A nanobody against a plasmid maintenance system killer protein

The target was the plasmid maintenance system killer protein of Terriglobus roseus, possibly a single domain of it.

Target sequence: MTWARLAINCAAAEQVNLSLTRVALHATVEGVIGSFRHAGLEKFFKSGSKAGIQPAHASRLELQLGVLNAAEGPEDMAVPGWKLHALQGKLRGHYAVSVNGNWRMVFAFDGTDAILVDYSDYH

The binder was a 116-residue nanobody, numbered sequentially rather than by an antibody scheme.

Starting sequence: EVQLVESGGGLVQAGGSLRLFCAASGFTLDNDPIAWLRQAPGKRREWVALIYSDGSTYYADSVKDRFTISRDNAKNTVSLQMNSLKPEDTAIYFCARFRGFRISLWGQGTQVTVSS

The two are predicted to dock like this:
């Protein structure tokens, strides 16, 4: 169960004020990460294991995966410094954010769920 | 009780300045990544500024060179200095803490209103 779904239940508790309104705004974010293309990144997300990623990227990836898991669309990944952009060609419909150097996290959306999440070095 | 509390909002004329504070209560901020976000009426919440655990900072293009995020671990706060304010900066400003693959805490928000 994602934290977004827990927040939706809190909003249904019928308390209406600024703090509960902000919780309800978070609760309307119904996205989850539905699938990964990169097995090492998936293991990192699900267990915290760094074995399949570069350890130096762990802090950035943890933050990026956390935002992606709560995102309801690609625009929610427009975090300062991440250089969100749409991909072209055979990756049309996918988006990328910068991890470090030439490394990128790549993803698409199926409705509000992030899918085909990948992590690769681009030259 | 573990919470983030924003303060420093208010009404200011265009061209003026405000300093917002994000204070942690019941825990120590340490090096947790902290972001400021804002939400204007009828608009989606947008990212404003981010300070990472190593002290590096990032800003949305719309606020770059006008806003400065900084951390004061002695006071257990993160602040947002906002200069050269414009009417389009009018919004509720929120701070958020990142921990464990998620945004783990949100503040209640503080209103900033910039009059022309």
């Amino acid at each position: 169960m994602t934290w977004a779904r827990l927040a939706i239940n809190c909003a249904a508790a019928e308390q209406v004020n600024l703090s509960l309104t902000r919780v309800a705004l978070h609760a309307t974010v119904e996205g989850v990460i539905g699938s990964f293309r990169h097995a090492g990144l998936e293991k990192f997300f699900k267990s915290g294991s760094k074995a399949g990623i570069q350890p130096a990227h762990a802090s950035r990836l943890e933050l990026q995966l956390g935002v992606l898991n709560a995102a309801e669309g690609p625009e929610d990944m427009a975090v300062p410094g991440w250089k969100l952009h749409a991909l072209q060609g055979k990756l049309r419909g996918h988006y990328a954010v910068s991890v470090n150097g030439n490394w990128r996290m790549v993803f698409a959306f199926d409705g509000t769920d992030a899918i085909l999440v990948d992590y690769s070095d681009y030259h | 009780e573990v919470q983030l509390v924003e303060s420093g909002g208010g009404l200011v004329q265009a061209g003026g300045s405000l300093r917002l504070f994000c204070a942690a209560s019941g825990f120590t901020l340490d090096n947790d990544p902290i972001a400021w976000l804002r939400q204007a009426p009828g608009k989606r919440r947008e990212w404003v500024a981010l300070i990472y655990s190593d002290g590096s900072t990032y800003y949305a293009d719309s606020v770059k060179d006008r806003f400065t995020i900084s951390r004061d671990n002695a006071k257990n706060t993160v602040s947002l200095q906002m200069n050269s304010l414009k009417p389009e900066d009018t919004a509720i400003y929120f701070c958020a803490r990142f921990r464990g693959f998620r945004i783990s805490l949100w503040g209640q928000g503080t209103q900033v209103t910039v009059s022309s």

The site on the target was largely helical, taking in Phe44, Phe45 and the stretch from Ser59 to Ala70, with a loop from Ala78 to Trp82 alongside. It mixed nonpolar side chains with charged ones such as Arg60 and Glu62. All structures here were predicted, and every verdict on binding was computed from them, not measured. Each variant was built on and compared with the baseline, the best design up to that point.

The first swap was Phe101 to Asn in the binder's CDR3, and predicted affinity fell sharply. The phenylalanine had rested against the target's Phe44, Phe45, Glu62 and Leu65, with a backbone hydrogen bond to Glu62. With asparagine, the complex could not be modelled reliably. A small polar amide was probably a poor substitute for a ring on this mostly oily patch.

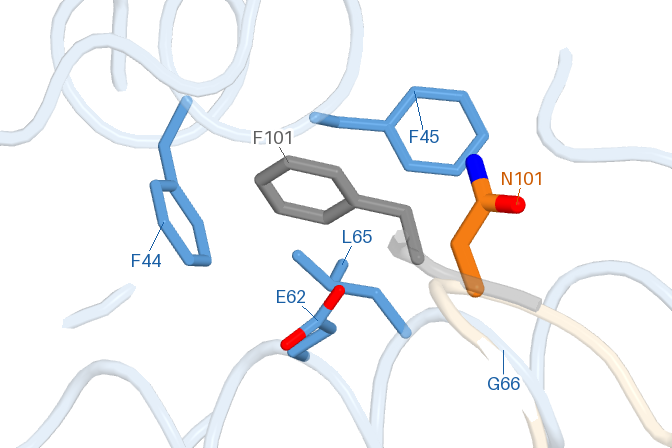
Phe101 to Asn, with the old side chain in gray, the new one in orange, and target residues including Phe44, Phe45 and Leu65 in blue. Here and below, any dashes link polar atoms that lie close in one sampled model; the text goes by what most predictions agree on, which may be fewer bonds.

Tyr52 to Phe in CDR2, combined with Phe101 to His, came out far behind in the prediction. Tyr52 had hydrogen-bonded to the target's Arg60 and Trp82 and lain against Arg60 and Leu63. One swap removed its hydroxyl, while the other put a more polar ring at 101. No dependable pose emerged, and the two effects could not be separated.

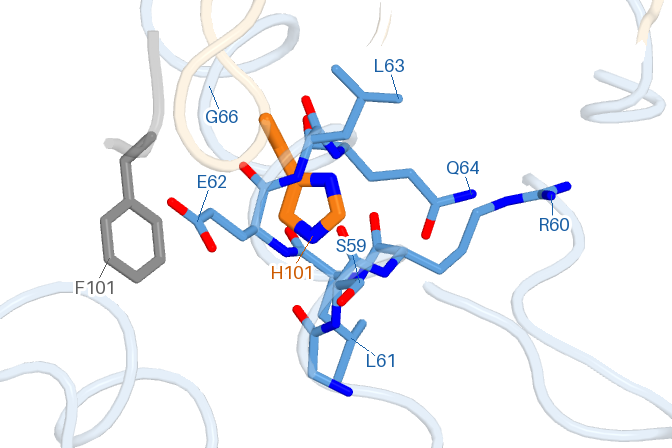
Phe101 to His, overlaid on the earlier design's pose, near target Glu62, Leu63 and Gly66.

With Tyr52 to Glu and Tyr59 to Arg, both in CDR2, predicted affinity rose. Glu52 gave up the hydrogen bond to the target's Trp82 but formed a salt bridge with Arg60 and still touched Leu63. Binder position 59 only grazed target Pro80, before and after. The pose shifted, and Pro33 of CDR1 came to rest on target Leu63. The charge pair was a plausible cause, though this variant alone could not establish that. Both swaps entered the baseline.

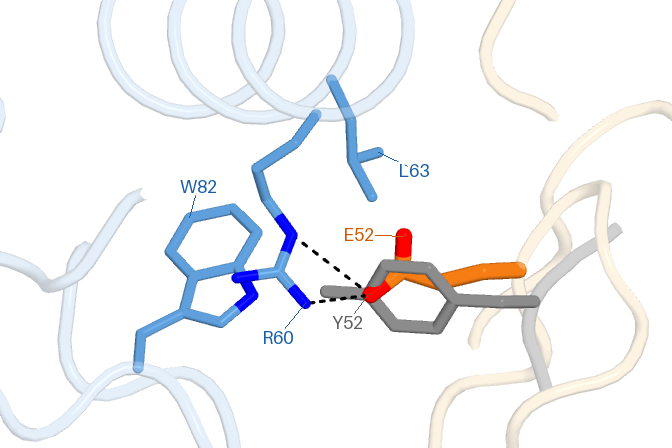
Tyr52 to Glu, with target Arg60, Leu63 and Trp82.

Phe98 to His, in CDR3, sent predicted affinity steeply down. The phenylalanine had covered the target's Leu63 and Val67, and the variant had no trustworthy pose. Those aliphatic side chains offer no hydrogen-bonding partner, so burying histidine's nitrogens against them was likely costly.

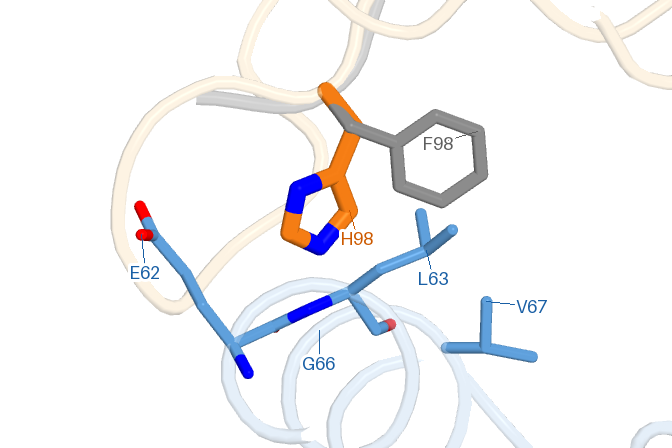
Phe98 to His, placed on the earlier design's pose, beside target Leu63 and Val67.

The binder's Phe101 to Arg finished far behind the baseline in the prediction. The ring, which by now also touched the target's Gly48, was exchanged for a long, charged chain, and the model found no convincing arrangement. Target Glu62 might have offered a charge partner, but the surrounding nonpolar surface seemed to matter more.

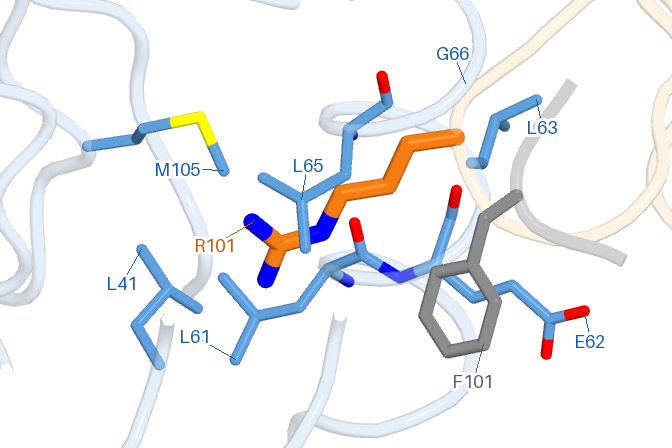
Phe101 to Arg, superposed on the earlier design's pose, with target Leu61, Glu62 and Leu65.

Phe98 to Ile came out ahead in the prediction. The isoleucine kept the contact with target Leu63 but not the one with Val67, and the backbone of the binder's Phe101 gained a hydrogen bond to target Asn69. Read alongside the histidine result, this suggested that position 98 needed a nonpolar side chain but not a ring, and that a smaller one let the loop settle better. Ile98 was carried forward.

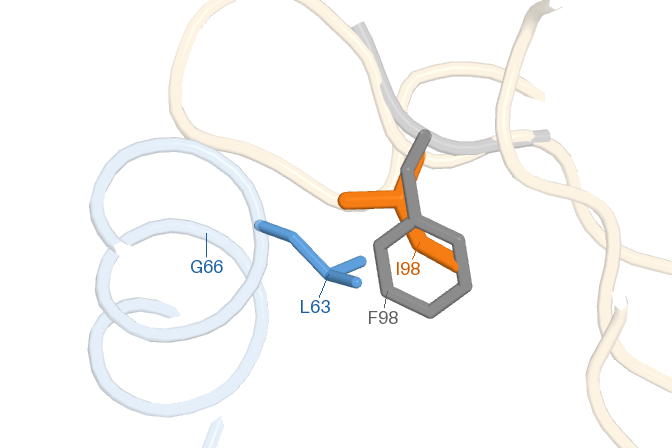
Phe98 to Ile, with the old binder laid onto the new pose, near target Leu63 and Gly66.

Predicted affinity fell with Ser53 to Asp in CDR2. The serine had only brushed the target's Ser59, whereas the aspartate hydrogen-bonded to it, and the pose moved. The new bond evidently did not pay for the change, perhaps because a carboxylate is costly to pull out of water.

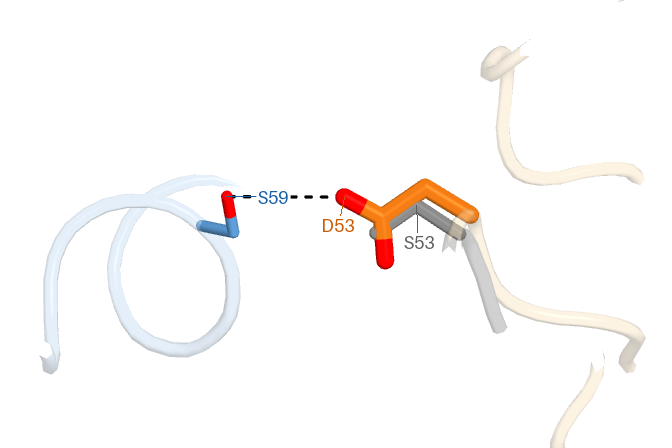
Ser53 to Asp, next to target Ser59.

Glu52 to Tyr, which restored the starting residue, lowered predicted affinity greatly. The tyrosine hydrogen-bonded to the target's Arg60 and Trp82 and touched Leu63, but the salt bridge to Arg60 was gone, as was the bond from the binder's Phe101 backbone to target Asn69. Since the binder's Arg59 stayed in place, this variant isolated position 52 and showed that glutamate was favored in its own right.

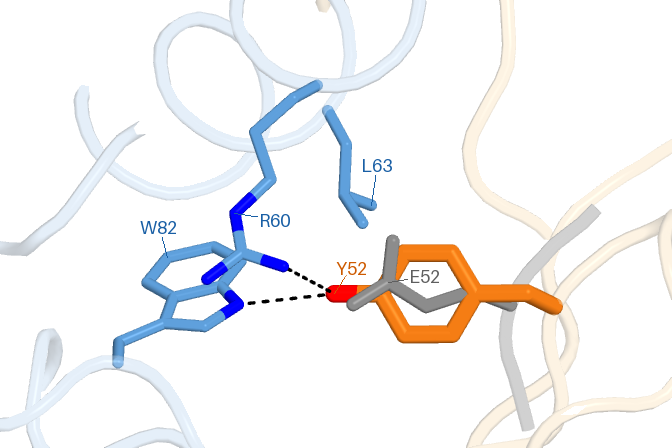
Glu52 to Tyr, with target Arg60, Leu63 and Trp82.

The pair Glu52 to Trp and Gly100 to Tyr landed far behind in the prediction. Glu52 had supplied the salt bridge to target Arg60, and Gly100 in CDR3 a backbone hydrogen bond to target Glu62. The variant could not be placed with confidence. Lost charge, crowding by the large rings or reduced loop flexibility could each have contributed.

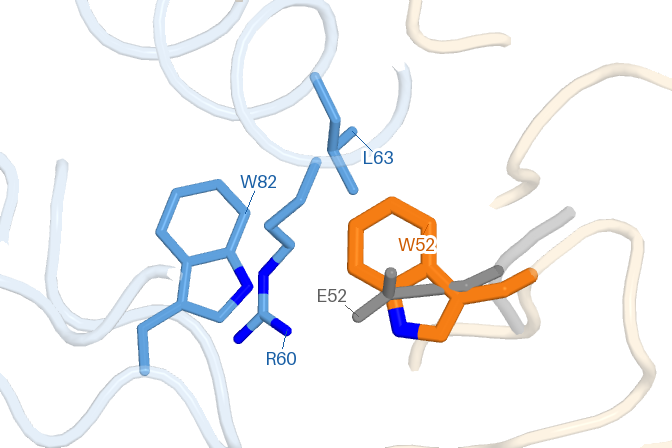
Glu52 to Trp, overlaid on the earlier design's pose, among target Arg60, Leu63 and Trp82.

Arg102 to Gly, in CDR3, brought a large fall in predicted affinity. Both residues made only glancing contact with the target's Gly66, so the contacts did not account for it. Glycine may have loosened the loop next to the binder's Phe101.

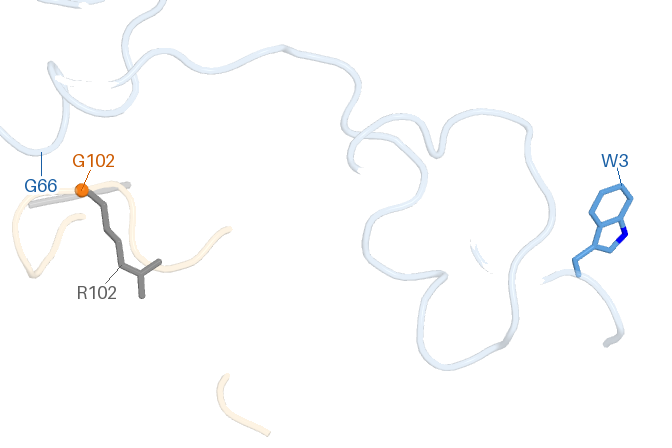
Arg102 to Gly, with target Trp3 and Gly66.

Ser104 to Thr, further along CDR3, also came out far behind in the prediction. The serine had no lasting contact with the target, yet one added methyl group left the complex without a reliable pose. Nothing at the interface explained this.

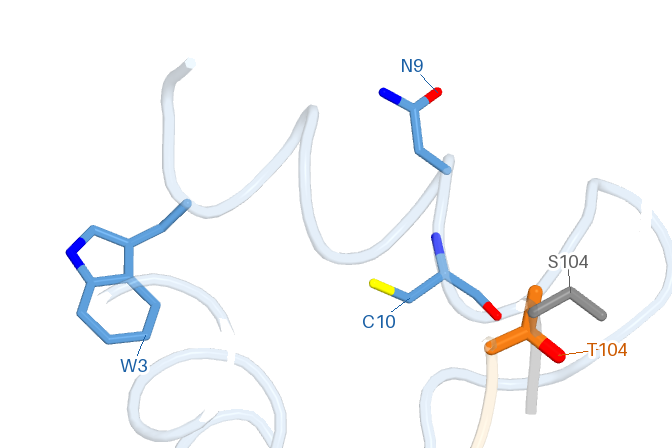
Ser104 to Thr, with target Trp3, Asn9 and Cys10.

When the binder's Arg102 went to Tyr, predicted affinity dropped heavily. The arginine had scarcely reached target Gly66, and the tyrosine gave no credible pose. With both a tiny and a bulky replacement faring badly, the arginine may have been supporting the loop's shape in a way its target contacts did not reveal.

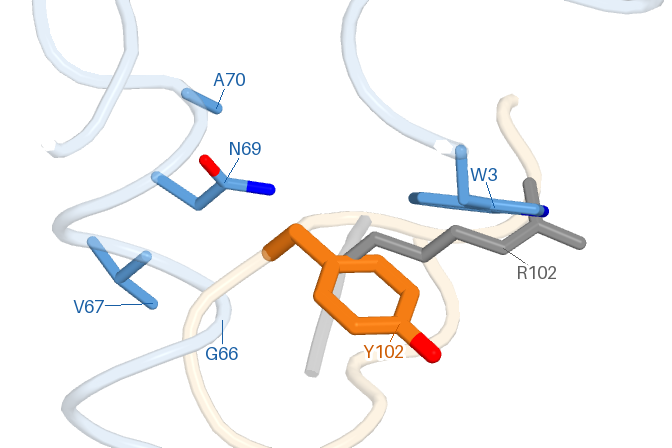
Arg102 to Tyr, set on the earlier design's pose, near target Trp3, Asn69 and Ala70.

Arg99 to Leu, in CDR3, raised predicted affinity. Neither side chain did more than skim the target's Glu62, so the arginine had been making little use of that nearby charge. The pose shifted, and the binder's Ile98 now reached target Val67, which suggested an indirect benefit through the seating of the loop. Leu99 joined the baseline.

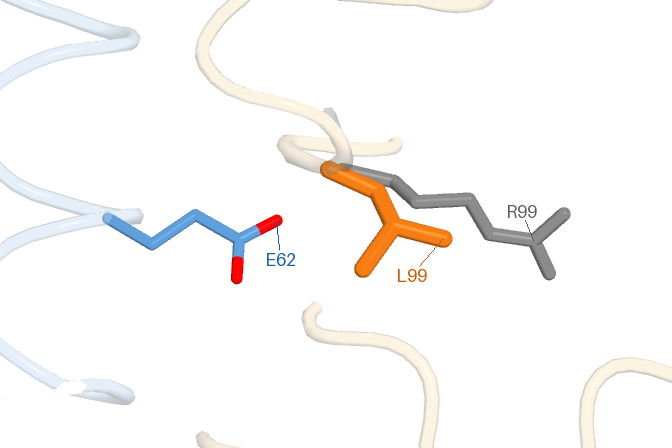
Arg99 to Leu, beside target Glu62.

Leu99 to Asn together with Phe101 to Tyr put the binder far behind in the prediction. Leu99 had lain at the fringe of target Glu62, while Phe101 had occupied the patch around target Phe44, Phe45 and Leu65. Both swaps added polarity, and no well-defined pose remained. The tyrosine hydroxyl may have suited that patch poorly, but it was not tested alone.

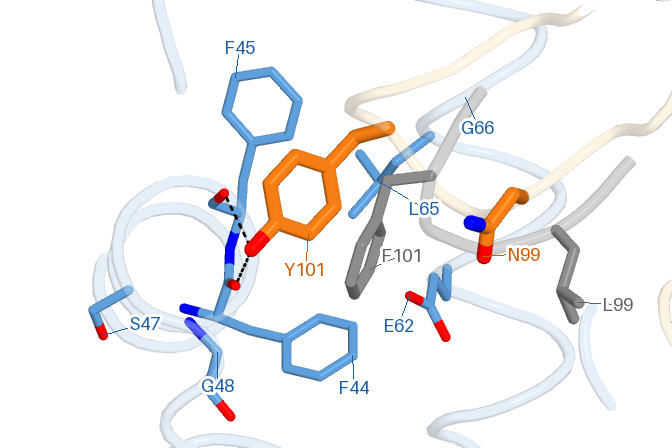
Phe101 to Tyr and Leu99 to Asn, with target Phe44, Phe45, Glu62 and Leu65.

For the binder's Phe101 to Leu, predicted affinity fell a long way. Leucine kept the nonpolar character, yet the model could not settle on a pose. Hydrophobicity alone therefore seemed insufficient, and the size and flat face of the ring probably mattered against the target's Phe44 and Phe45.

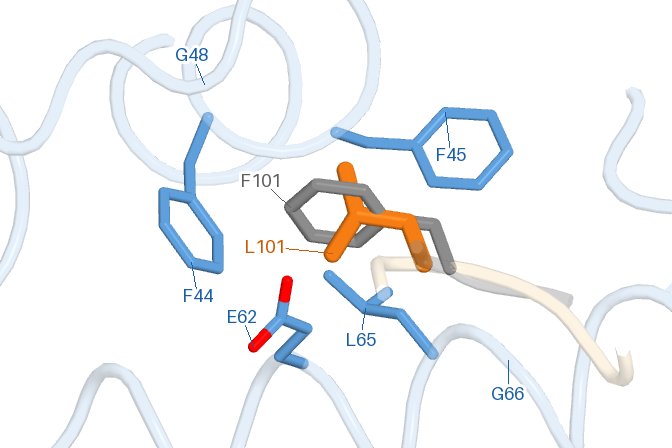
Phe101 to Leu, near target Phe44, Phe45, Gly48 and Leu65.

Glu52 to Tyr was tried again, now with Leu99 present, and came out far behind in the prediction. In a shifted pose, the tyrosine touched the target's Leu63 and hydrogen-bonded to Trp82 but no longer engaged Arg60. A bond to Trp82 again appeared to be a poor trade for the salt bridge.

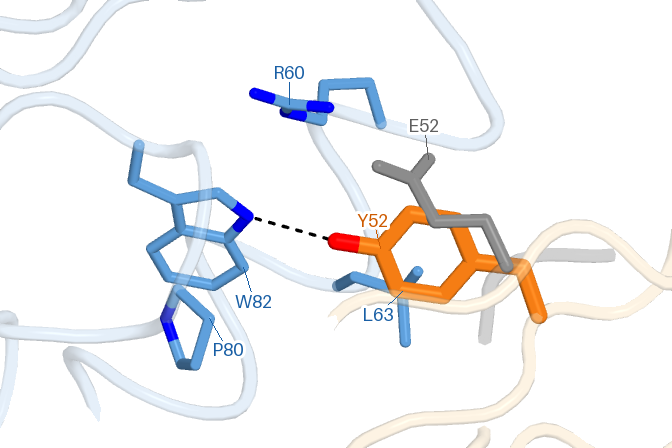
Glu52 to Tyr, with target Arg60, Leu63, Pro80 and Trp82.

Swapping the binder's Phe101 to Lys cut predicted affinity severely. The ring's contacts with target Phe44, Phe45, Gly48, Glu62 and Leu65 gave way to an uncertain pose. As with arginine, a flexible, positively charged chain apparently could not stand in for an aromatic surface.

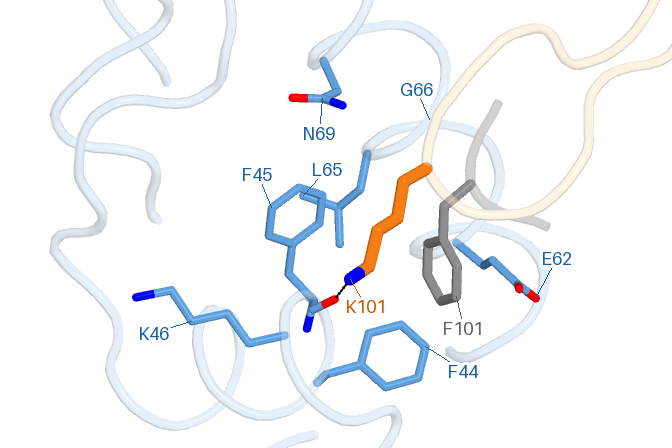
Phe101 to Lys, among target Phe44, Phe45, Glu62 and Asn69.

Ser104 to Asp left predicted affinity essentially unchanged. The pose moved, but neither binder residue held a steady contact with the target. The position could thus accept a charge even though threonine had fared badly on an earlier baseline, a contrast the contacts did not resolve. Ser104 was retained.

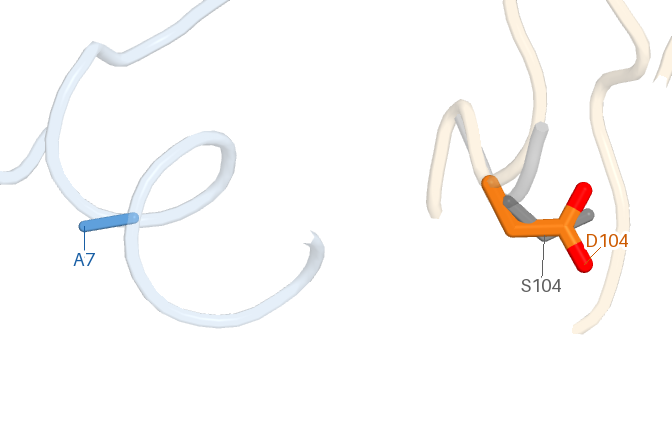
Ser104 to Asp, with target Ala7.

Tyr58 to Ser, in CDR2, came out ahead in the prediction. The tyrosine had hydrogen-bonded to the target's Arg60 and leaned on Pro80 and Gly81, while the serine kept only the contact with Pro80. The lost contacts did not explain a gain, but the pose shifted, so removing the ring may have let the binder sit more comfortably. Ser58 was kept.

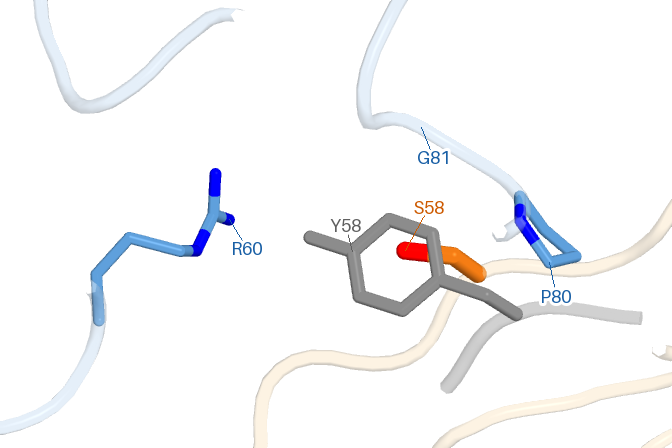
Tyr58 to Ser, with target Arg60, Pro80 and Gly81.

That variant was the best overall. It carried Tyr52 to Glu, Tyr58 to Ser, Tyr59 to Arg, Phe98 to Ile and Arg99 to Leu. Its interface was modelled with confidence, and its predicted affinity stood far above that of the start.

Final sequence: EVQLVESGGGLVQAGGSLRLFCAASGFTLDNDPIAWLRQAPGKRREWVALIESDGSTSRADSVKDRFTISRDNAKNTVSLQMNSLKPEDTAIYFCARILGFRISLWGQGTQVTVSS

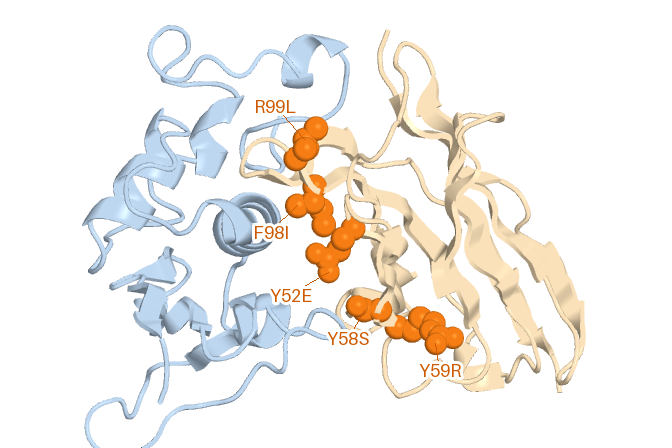
The whole final complex, with the target in pale blue, the binder in pale orange, and side chains that differ from the start as orange spheres.

The predictions favored a binder that met the target's nonpolar patches closely and paired a charge with its Arg60. At binder position 101 they favored phenylalanine, lying against target Phe44, Phe45, Gly48, Glu62 and Leu65, with its backbone bonded to Asn69. Position 98 did best with a compact nonpolar side chain, isoleucine, over target Leu63, Gly66 and Val67. Position 52 did best with glutamate facing target Arg60. Serine was preferred to tyrosine at binder position 58, and leucine to arginine at 99, while the binder's Arg59 was never assessed alone.

Other binder residues completed the final interface without being varied singly. Framework Trp47 lay on target Val67, Val79 and Pro80 and hydrogen-bonded to the backbone of Asp76, and the Gly100 backbone bonded to target Glu62. The binder's Pro33, Arg44 and Ile103 touched target Leu63, Glu75 and Ala70, respectively.

On the binder, the predictions argued against polar, charged or smaller aliphatic residues at 101, histidine at 98, tyrosine at 52 and aspartate at 53. They also disfavored replacing Arg102 or putting threonine at 104, although those positions had little or no contact with the target. An added hydrogen bond did not guarantee higher predicted affinity here, and a smaller side chain sometimes served better than a ring that touched more of the target.